# Reading an antibody interface on an XRE family regulator

A lone histidine sits amid arginines on the surface of our target, a DNA-binding XRE family transcriptional regulator from Microbacteriaceae. Facing it is an antibody Fv, which we follow through rounds of mutation, comparing each variant with the baseline, the best design so far. Nothing here comes from an experiment: structures and binding effects alike are computed.

Target sequence: MTAQAADAARILGQQIRLARHANRMTAARLAELVDVSPRVITLIERGDPAVSLGNVLNAATHAGVPLFDITDPKTLSRMRQQGEQALTLVPSNVRNRRERELDGDF

Starting antibody: VH: EVQLVQSGAEVKKPGSSVKVSCKASGGTFSDNVFSWVRQAPGQGLEWMGVIDPYKGTTNYAQKFQGRVTITADESTSTAYMELSSLRSEDTAVYYCARSISTDEPFLSWGQGTLVTVSS VL: NFMLTQPHSVSESPGKTVTISCTRSSGSIDDDIIQWYQQRPGSAPTTVIYEDIERFSGVPDRFSGSIDSSSNSASLTISGLKTEDEADYYCQSYQSSLKVWVFGGGTKLTVL

Backbone model:
Amino acid sequence: MTAQAADAARILGQQIRLARHANRMTAARLAELVDVSPRVITLIERGDPAVSLGNVLNAATHAGVPLFDITDPKTLSRMRQQGEQALTLVPSNVRNRRERELDGDF
Amino acid sequence: EVQLVQSGAEVKKPGSSVKVSCKASGGTFSDNVFSWVRQAPGQGLEWMGVIDPYKGTTNYAQKFQGRVTITADESTSTAYMELSSLRSEDTAVYYCARSISTDEPFLSWGQGTLVTVSS
Amino acid sequence: NFMLTQPHSVSESPGKTVTISCTRSSGSIDDDIIQWYQQRPGSAPTTVIYEDIERFSGVPDRFSGSIDSSSNSASLTISGLKTEDEADYYCQSYQSSLKVWVFGGGTKLTVL
């Protein structure tokens, strides 16, 4: 795991813990909302990379931590839908189309 | 840093009540929760209950349910534990302890208050 | 409710390593977090380890916590044992289903 990835996991865990305390939410309450044990919440807040991504993201949303700097579910859903549309416009052989003489620097 | 100072030692007769105080300093009182823990002579630590002054909620160990009352006064930054119907088995040192939430570790401990129950 | 069982006493020589066990009687040790407290004679307890493995501020790194799922236990390990480590040690866990704290019975550490 890169040092940057380790720091990112710890920072996200710190944000979850800070947001949970700001909302007066106990670790046990967050564990209940995420459907995990209180120890798993401790691992998330420590930035442990062995915790599943789904559990980390559920903890963040329940604690009120912005994901991609977004807290509004409709805005996040719109961002996902825009990404899906962008992917349908990508040609299937984009990687194969990197020949210098024919590719624009797009 | 939050510091906890408890009231002085007390001698009580069986059947009476005792009320021990725990004054907090060095922070915002309602940002903390306060537990009470006792220790009989030569014995281990025994959790009695907790108060969250912000939520105004308490929770007690089943052994003390009906005999213990934990309260808080934000205006004086003081938590209280009252134990009623005292018996000689209640002779112990009573500690207050502080945490940031009811399920978080104890970060600060008071100095302890000896309560002696004797006829 | 579950109980946390500790040995009544342990002893070891200065410079050596001692391990104090904390065995959970029912349910899994993996379900709830473990703390460790030190109490020197005549003094209030102080926090040594919280959240299974984290050292409290000012606690030397020769103190460590661990969890062993196969024996349903937690352990406090003190390496490089010093005479000032002589104290009573308590494990503790929060039972989240009942919202109560449970202490182990305590272990008297003697440094000979």

Numbering runs sequentially along each chain rather than following an antibody scheme.

## Round 1

Does combining heavy-chain I100P with light-chain D31F enhance binding? Prediction: yes, it enhances binding greatly.

Light-chain Asp31 only grazes the target, whereas phenylalanine rests against target Ser37 and Pro38 and makes a backbone-to-backbone hydrogen bond with Arg39. The heavy-chain proline loses most of isoleucine's contact with target His21. The aromatic packing seems the likelier benefit, though neither mutation is tested alone. Both enter the baseline.

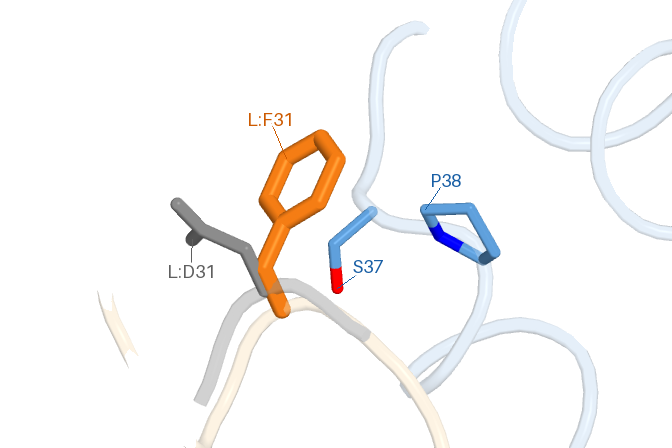
Light-chain D31F beside target Ser37 and Pro38, with the old side chain gray, the new one orange and target residues blue. Each close-up shows one of several predicted models, with close polar atoms joined by dashes; the text follows the consensus of the predictions, so the two can differ.

## Round 2

Does the variant with heavy-chain E104D and light-chain F31D show enhanced affinity over the baseline? Prediction: no, diminished.

The shorter heavy-chain acid keeps its salt bridge to target Arg20 and hydrogen bond to His21, but stops packing against that histidine. Light-chain Asp31 gives up target Ser37 and Pro38, and light-chain Ile33 slips off Arg39. New packing by heavy-chain Pro100 and Ser101 apparently cannot compensate.

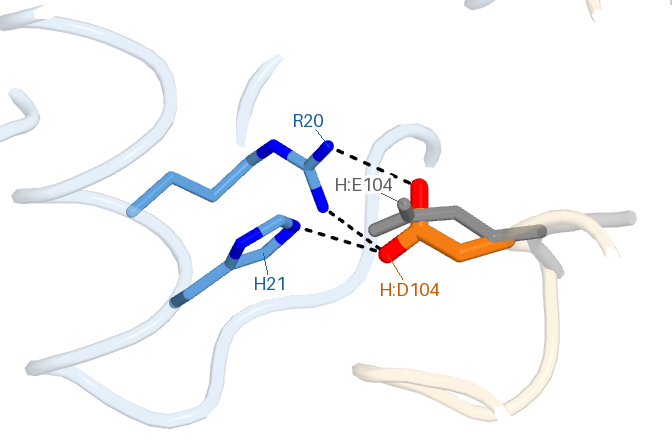
Heavy-chain E104D with target Arg20 and His21.

## Round 3

Might heavy-chain D31S with light-chain F31E make this a weaker binder? Prediction: yes, a weaker binder.

The heavy-chain serine forfeits a salt bridge to target Arg24. The light-chain glutamate keeps the backbone bond to target Arg39, but not the ring's packing against Ser37 and Pro38. Either loss could be responsible.

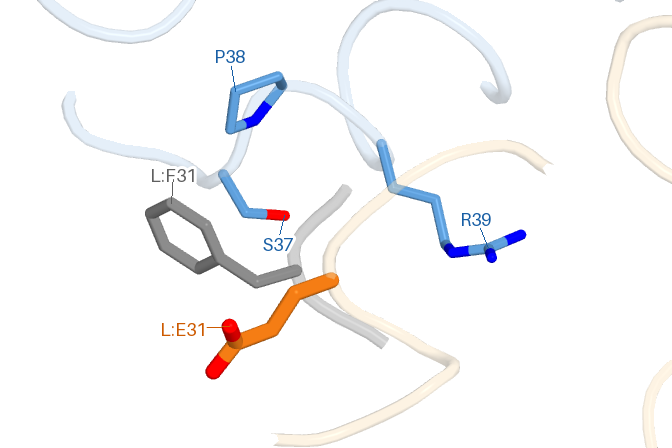
Light-chain F31E with target Ser37, Pro38 and Arg39.

## Round 4

Do heavy-chain Y54K and D103T, plus light-chain F31D, improve binding? Prediction: no, they reduce it sharply.

The variant cannot be placed reliably, so only the old contacts offer clues. Heavy-chain Tyr54 lies against target Arg24, where lysine might be repelled. Heavy-chain Asp103 hydrogen-bonds to the backbone of target Ala27 and Ala28 at the start of a helix, a classic site for an acid. The light-chain phenylalanine goes too, so the cause stays uncertain.

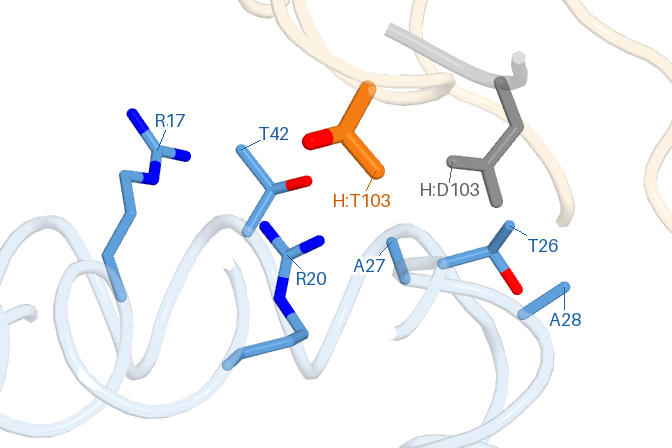
Heavy-chain D103T, overlaid on the baseline pose, near target Thr26, Ala27 and Ala28.

## Round 5

Do heavy-chain P100I and S101T raise affinity above the baseline? Prediction: yes, affinity rises.

The restored isoleucine packs against target His21, which proline only brushes. Threonine settles against target Thr26, where serine makes just glancing contact. A little more nonpolar bulk at both positions plausibly tightens the fit, and both mutations carry forward.

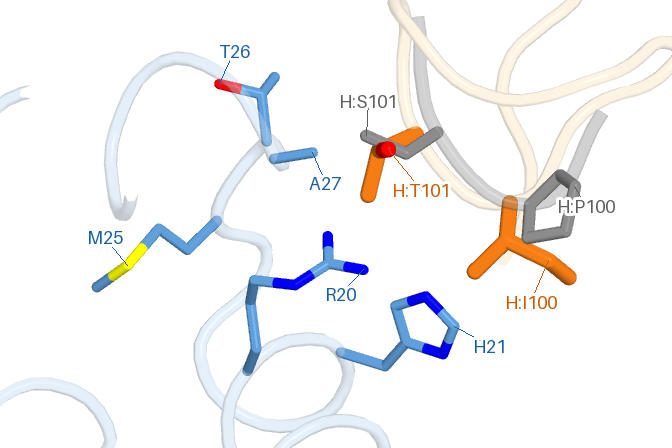
Heavy-chain P100I and S101T around target His21, Met25 and Thr26.

## Round 6

Would light-chain F31D, D32S and S96Y weaken the binder? Prediction: not weaker; stronger, in fact.

Light-chain Asp31 has no lasting contact, and light-chain Ile33 leaves target Thr42. However, the new tyrosine covers target Ala28 and Pro38, which serine hardly reaches, and light-chain Ser32 gains a backbone hydrogen bond to target Arg39. The tyrosine may be taking over phenylalanine's job at Pro38 from another loop. All three mutations join the baseline.

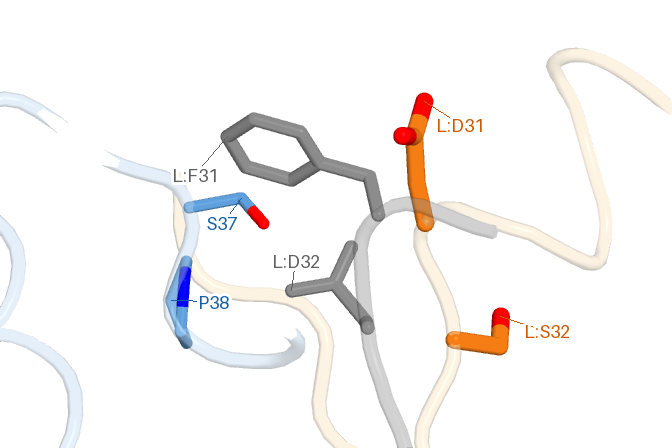
Light-chain F31D and D32S near target Ser37 and Pro38.

## Round 7

Does heavy-chain S30T with light-chain D52R and I53E enhance binding? Prediction: no, it reduces binding greatly.

None of the new residues holds a steady contact. Gone are heavy-chain Ser30's backbone hydrogen bond to target Arg24, light-chain Asp52's salt bridge to Arg39 and light-chain Ile53's packing against Arg46. Turning an arginine's acidic partner into another arginine is a natural suspect.

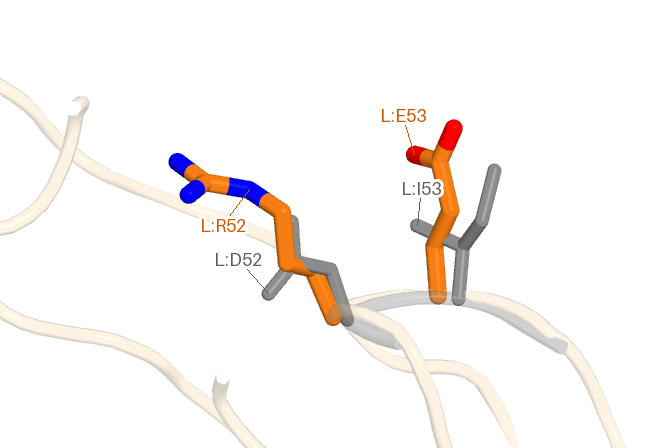
Light-chain D52R and I53E, with the old binder overlaid on the new pose and no target residue near enough to draw.

## Round 8

Does the variant with heavy-chain T101W and light-chain I33L show higher affinity? Prediction: no, far lower.

In the baseline, the threonine fits against target Met25 and Thr26, and the isoleucine against Arg39. Tryptophan may be too large for that space, but without a trustworthy structure of the variant this remains a guess.

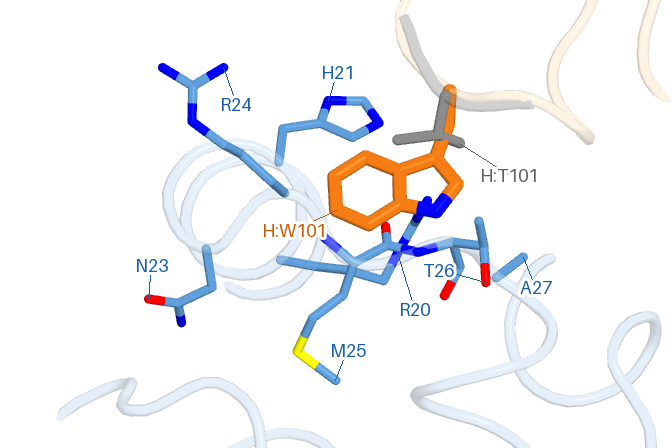
Heavy-chain T101W, overlaid on the baseline pose, near target Arg24, Met25 and Thr26.

## Round 9

Is the binder weaker with heavy-chain I100V and D103E plus light-chain I33D? Prediction: yes, much weaker.

No dependable binding arrangement emerges. Valine offers less surface to target His21, glutamate may overshoot the backbone of Ala27 and Ala28, and aspartate replaces a nonpolar contact with Arg39. An extra acid is apparently no guarantee, even among arginines.

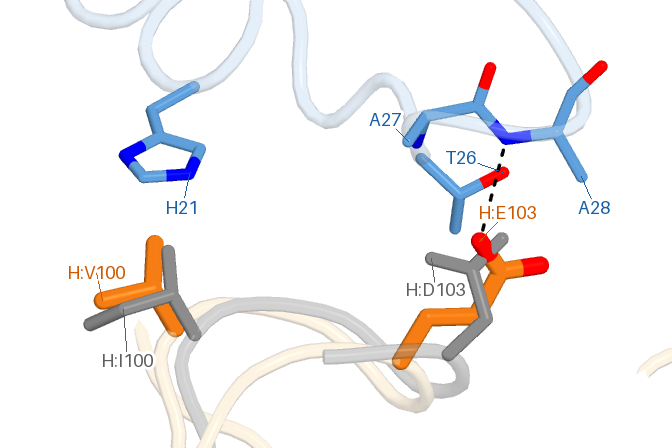
Heavy-chain D103E and I100V with target His21, Thr26, Ala27 and Ala28.

## Round 10

Do heavy-chain T101V and E104G, with light-chain S32D, strengthen binding? Prediction: no, binding falls steeply.

Glycine removes the side chain that engages target Arg20 and His21, and may loosen the loop. The other mutations alter residues touching target Met25, Thr26 and Arg39. The variant's position is too uncertain to show which contacts survive.

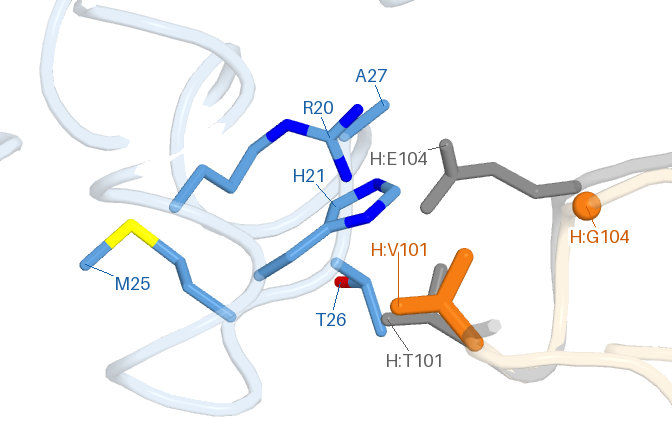
Heavy-chain T101V and E104G with target Arg20, His21, Met25 and Thr26.

## Round 11

Do heavy-chain Y54D and T101L give enhanced affinity over the baseline? Prediction: no, diminished.

Leucine extends threonine's packing to target Arg24, but aspartate scarcely meets the arginine that tyrosine lies against. Nearby, heavy-chain Asp31 trades its Arg24 salt bridge for a backbone hydrogen bond, while heavy-chain Ser30 loses such a bond and Ile100 gains one. Heavy-chain Asp103 also stops packing against target Ala27. The reshuffle seems to cost more than it adds.

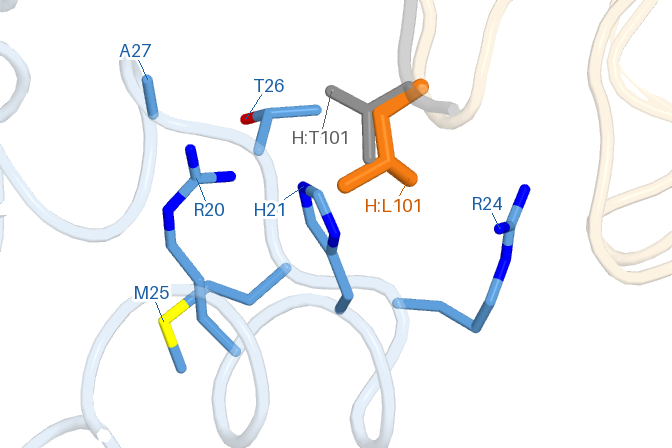
Heavy-chain T101L beside target Arg24, Met25 and Thr26.

## Round 12

Might light-chain D30I and E51K make a weaker binder? Prediction: yes, a far weaker one.

Light-chain Glu51 forms a salt bridge with target Arg17. Lysine finds target Glu45 instead, but brings positive charge close to Arg17 and Arg20, a likely penalty. Light-chain Glu54 picks up Arg17 while losing its packing against Arg46. The new isoleucine's backbone hydrogen bond to target Arg39 does not rescue the variant.

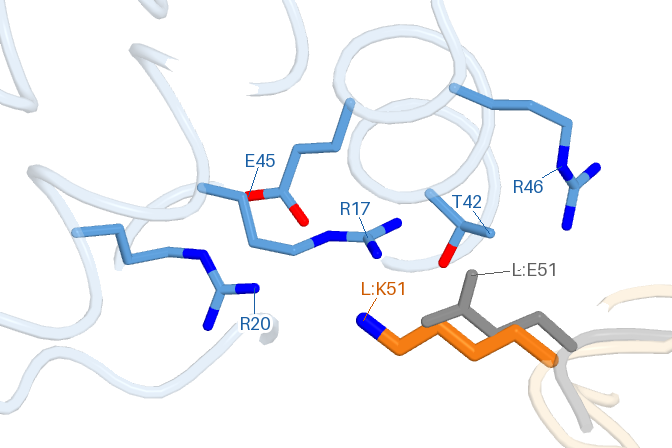
Light-chain E51K among target Arg17, Arg20, Thr42, Glu45 and Arg46.

## Round 13

Do light-chain S32G and E54A enhance binding? Prediction: no, binding is essentially unaltered.

Glycine loses the backbone hydrogen bond to target Arg39, and alanine drops both the salt bridge and the packing with Arg46. New packing by light-chain Ile33 against target Thr42, and light-chain Glu51 against Arg46, may offset this. The baseline stays.

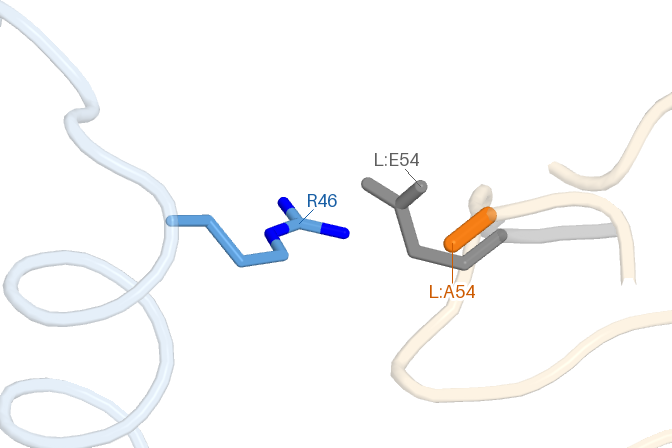
Light-chain E54A beside target Arg46.

## Round 14

Does affinity improve with heavy-chain I100L and T101V plus light-chain I33V? Prediction: no, it declines.

The replacements still touch target His21, Thr26 and Arg39, respectively. Heavy-chain Val101 loses target Met25, though, and heavy-chain Glu104 now sits near the like-charged target Glu45. These modest shifts explain the result only in part.

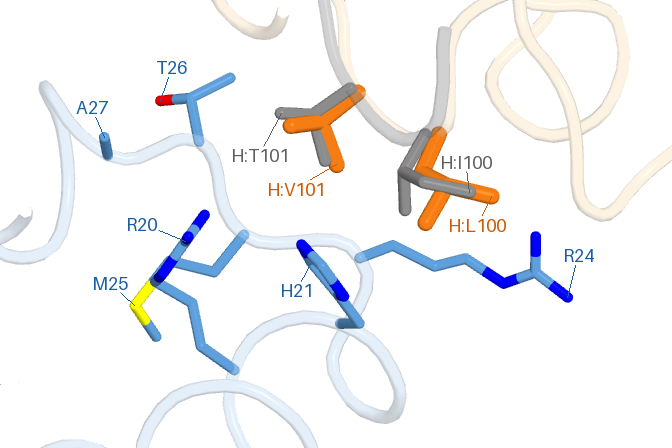
Heavy-chain T101V and I100L around target His21, Met25 and Thr26.

## Round 15

Would heavy-chain S30R and E104D weaken the binder? Prediction: not weaker, just about equivalent.

Arginine keeps the backbone hydrogen bond to target Arg24, despite bringing like charges together. Aspartate retains the salt bridge to target Arg20 and hydrogen bond to His21, losing the packing, while light-chain Ile33 gains contact with target Pro38. This suggests that the decline in round 2 owes more to the missing phenylalanine. Neither mutation is kept.

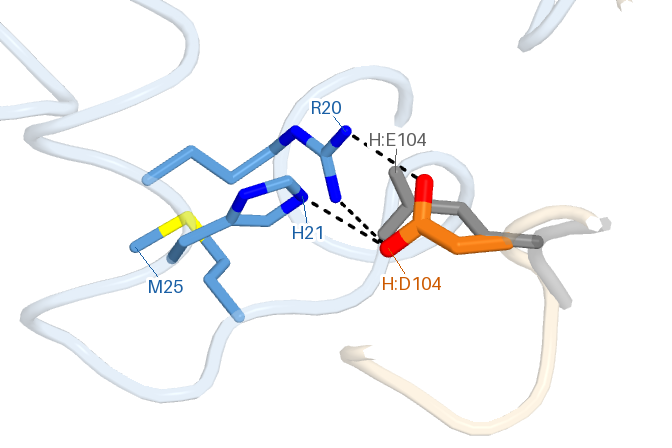
Heavy-chain E104D with target Arg20, His21 and Met25.

## What this target wants

The best design overall comes from round 6: VH: EVQLVQSGAEVKKPGSSVKVSCKASGGTFSDNVFSWVRQAPGQGLEWMGVIDPYKGTTNYAQKFQGRVTITADESTSTAYMELSSLRSEDTAVYYCARSITTDEPFLSWGQGTLVTVSS VL: NFMLTQPHSVSESPGKTVTISCTRSSGSIDDSIIQWYQQRPGSAPTTVIYEDIERFSGVPDRFSGSIDSSSNSASLTISGLKTEDEADYYCQSYQYSLKVWVFGGGTKLTVL

It differs from the start by heavy-chain S101T and light-chain D32S and S96Y. It is predicted to bind far better, with a confidently modelled interface.

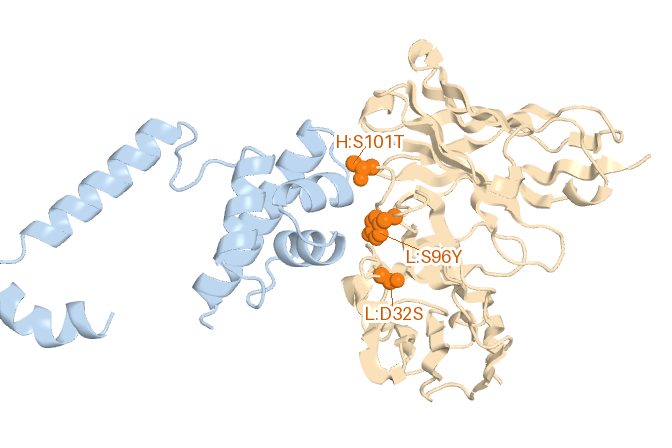
The final complex, with the target pale blue, the antibody pale orange and side chains that differ from the start as orange spheres.

The predictions favor well-placed acids: heavy-chain Asp31 at target Arg24, heavy-chain Glu104 (or aspartate) at Arg20, light-chain Glu51 at Arg17 and light-chain Asp52 at Arg39. They also favor heavy-chain Asp103 against the backbone of target Ala27 and Ala28. The salt bridge from light-chain Glu54 appears more dispensable.

For packing, they favor an aromatic ring at target Pro38, from light-chain position 96 or 31, and heavy-chain Tyr54 against Arg24. Compact, branched side chains fill out the interface: heavy-chain Ile100 at target His21, heavy-chain Thr101 at Met25 and Thr26, and light-chain Ile33 and Ile53 along Arg39 and Arg46.

They disfavor positive charge at light-chain positions 51 and 52, great bulk at heavy-chain 101, glycine at heavy-chain 104, and acids in place of the tyrosine and isoleucines that lie against arginines. Because every round combines mutations, each preference remains an inference.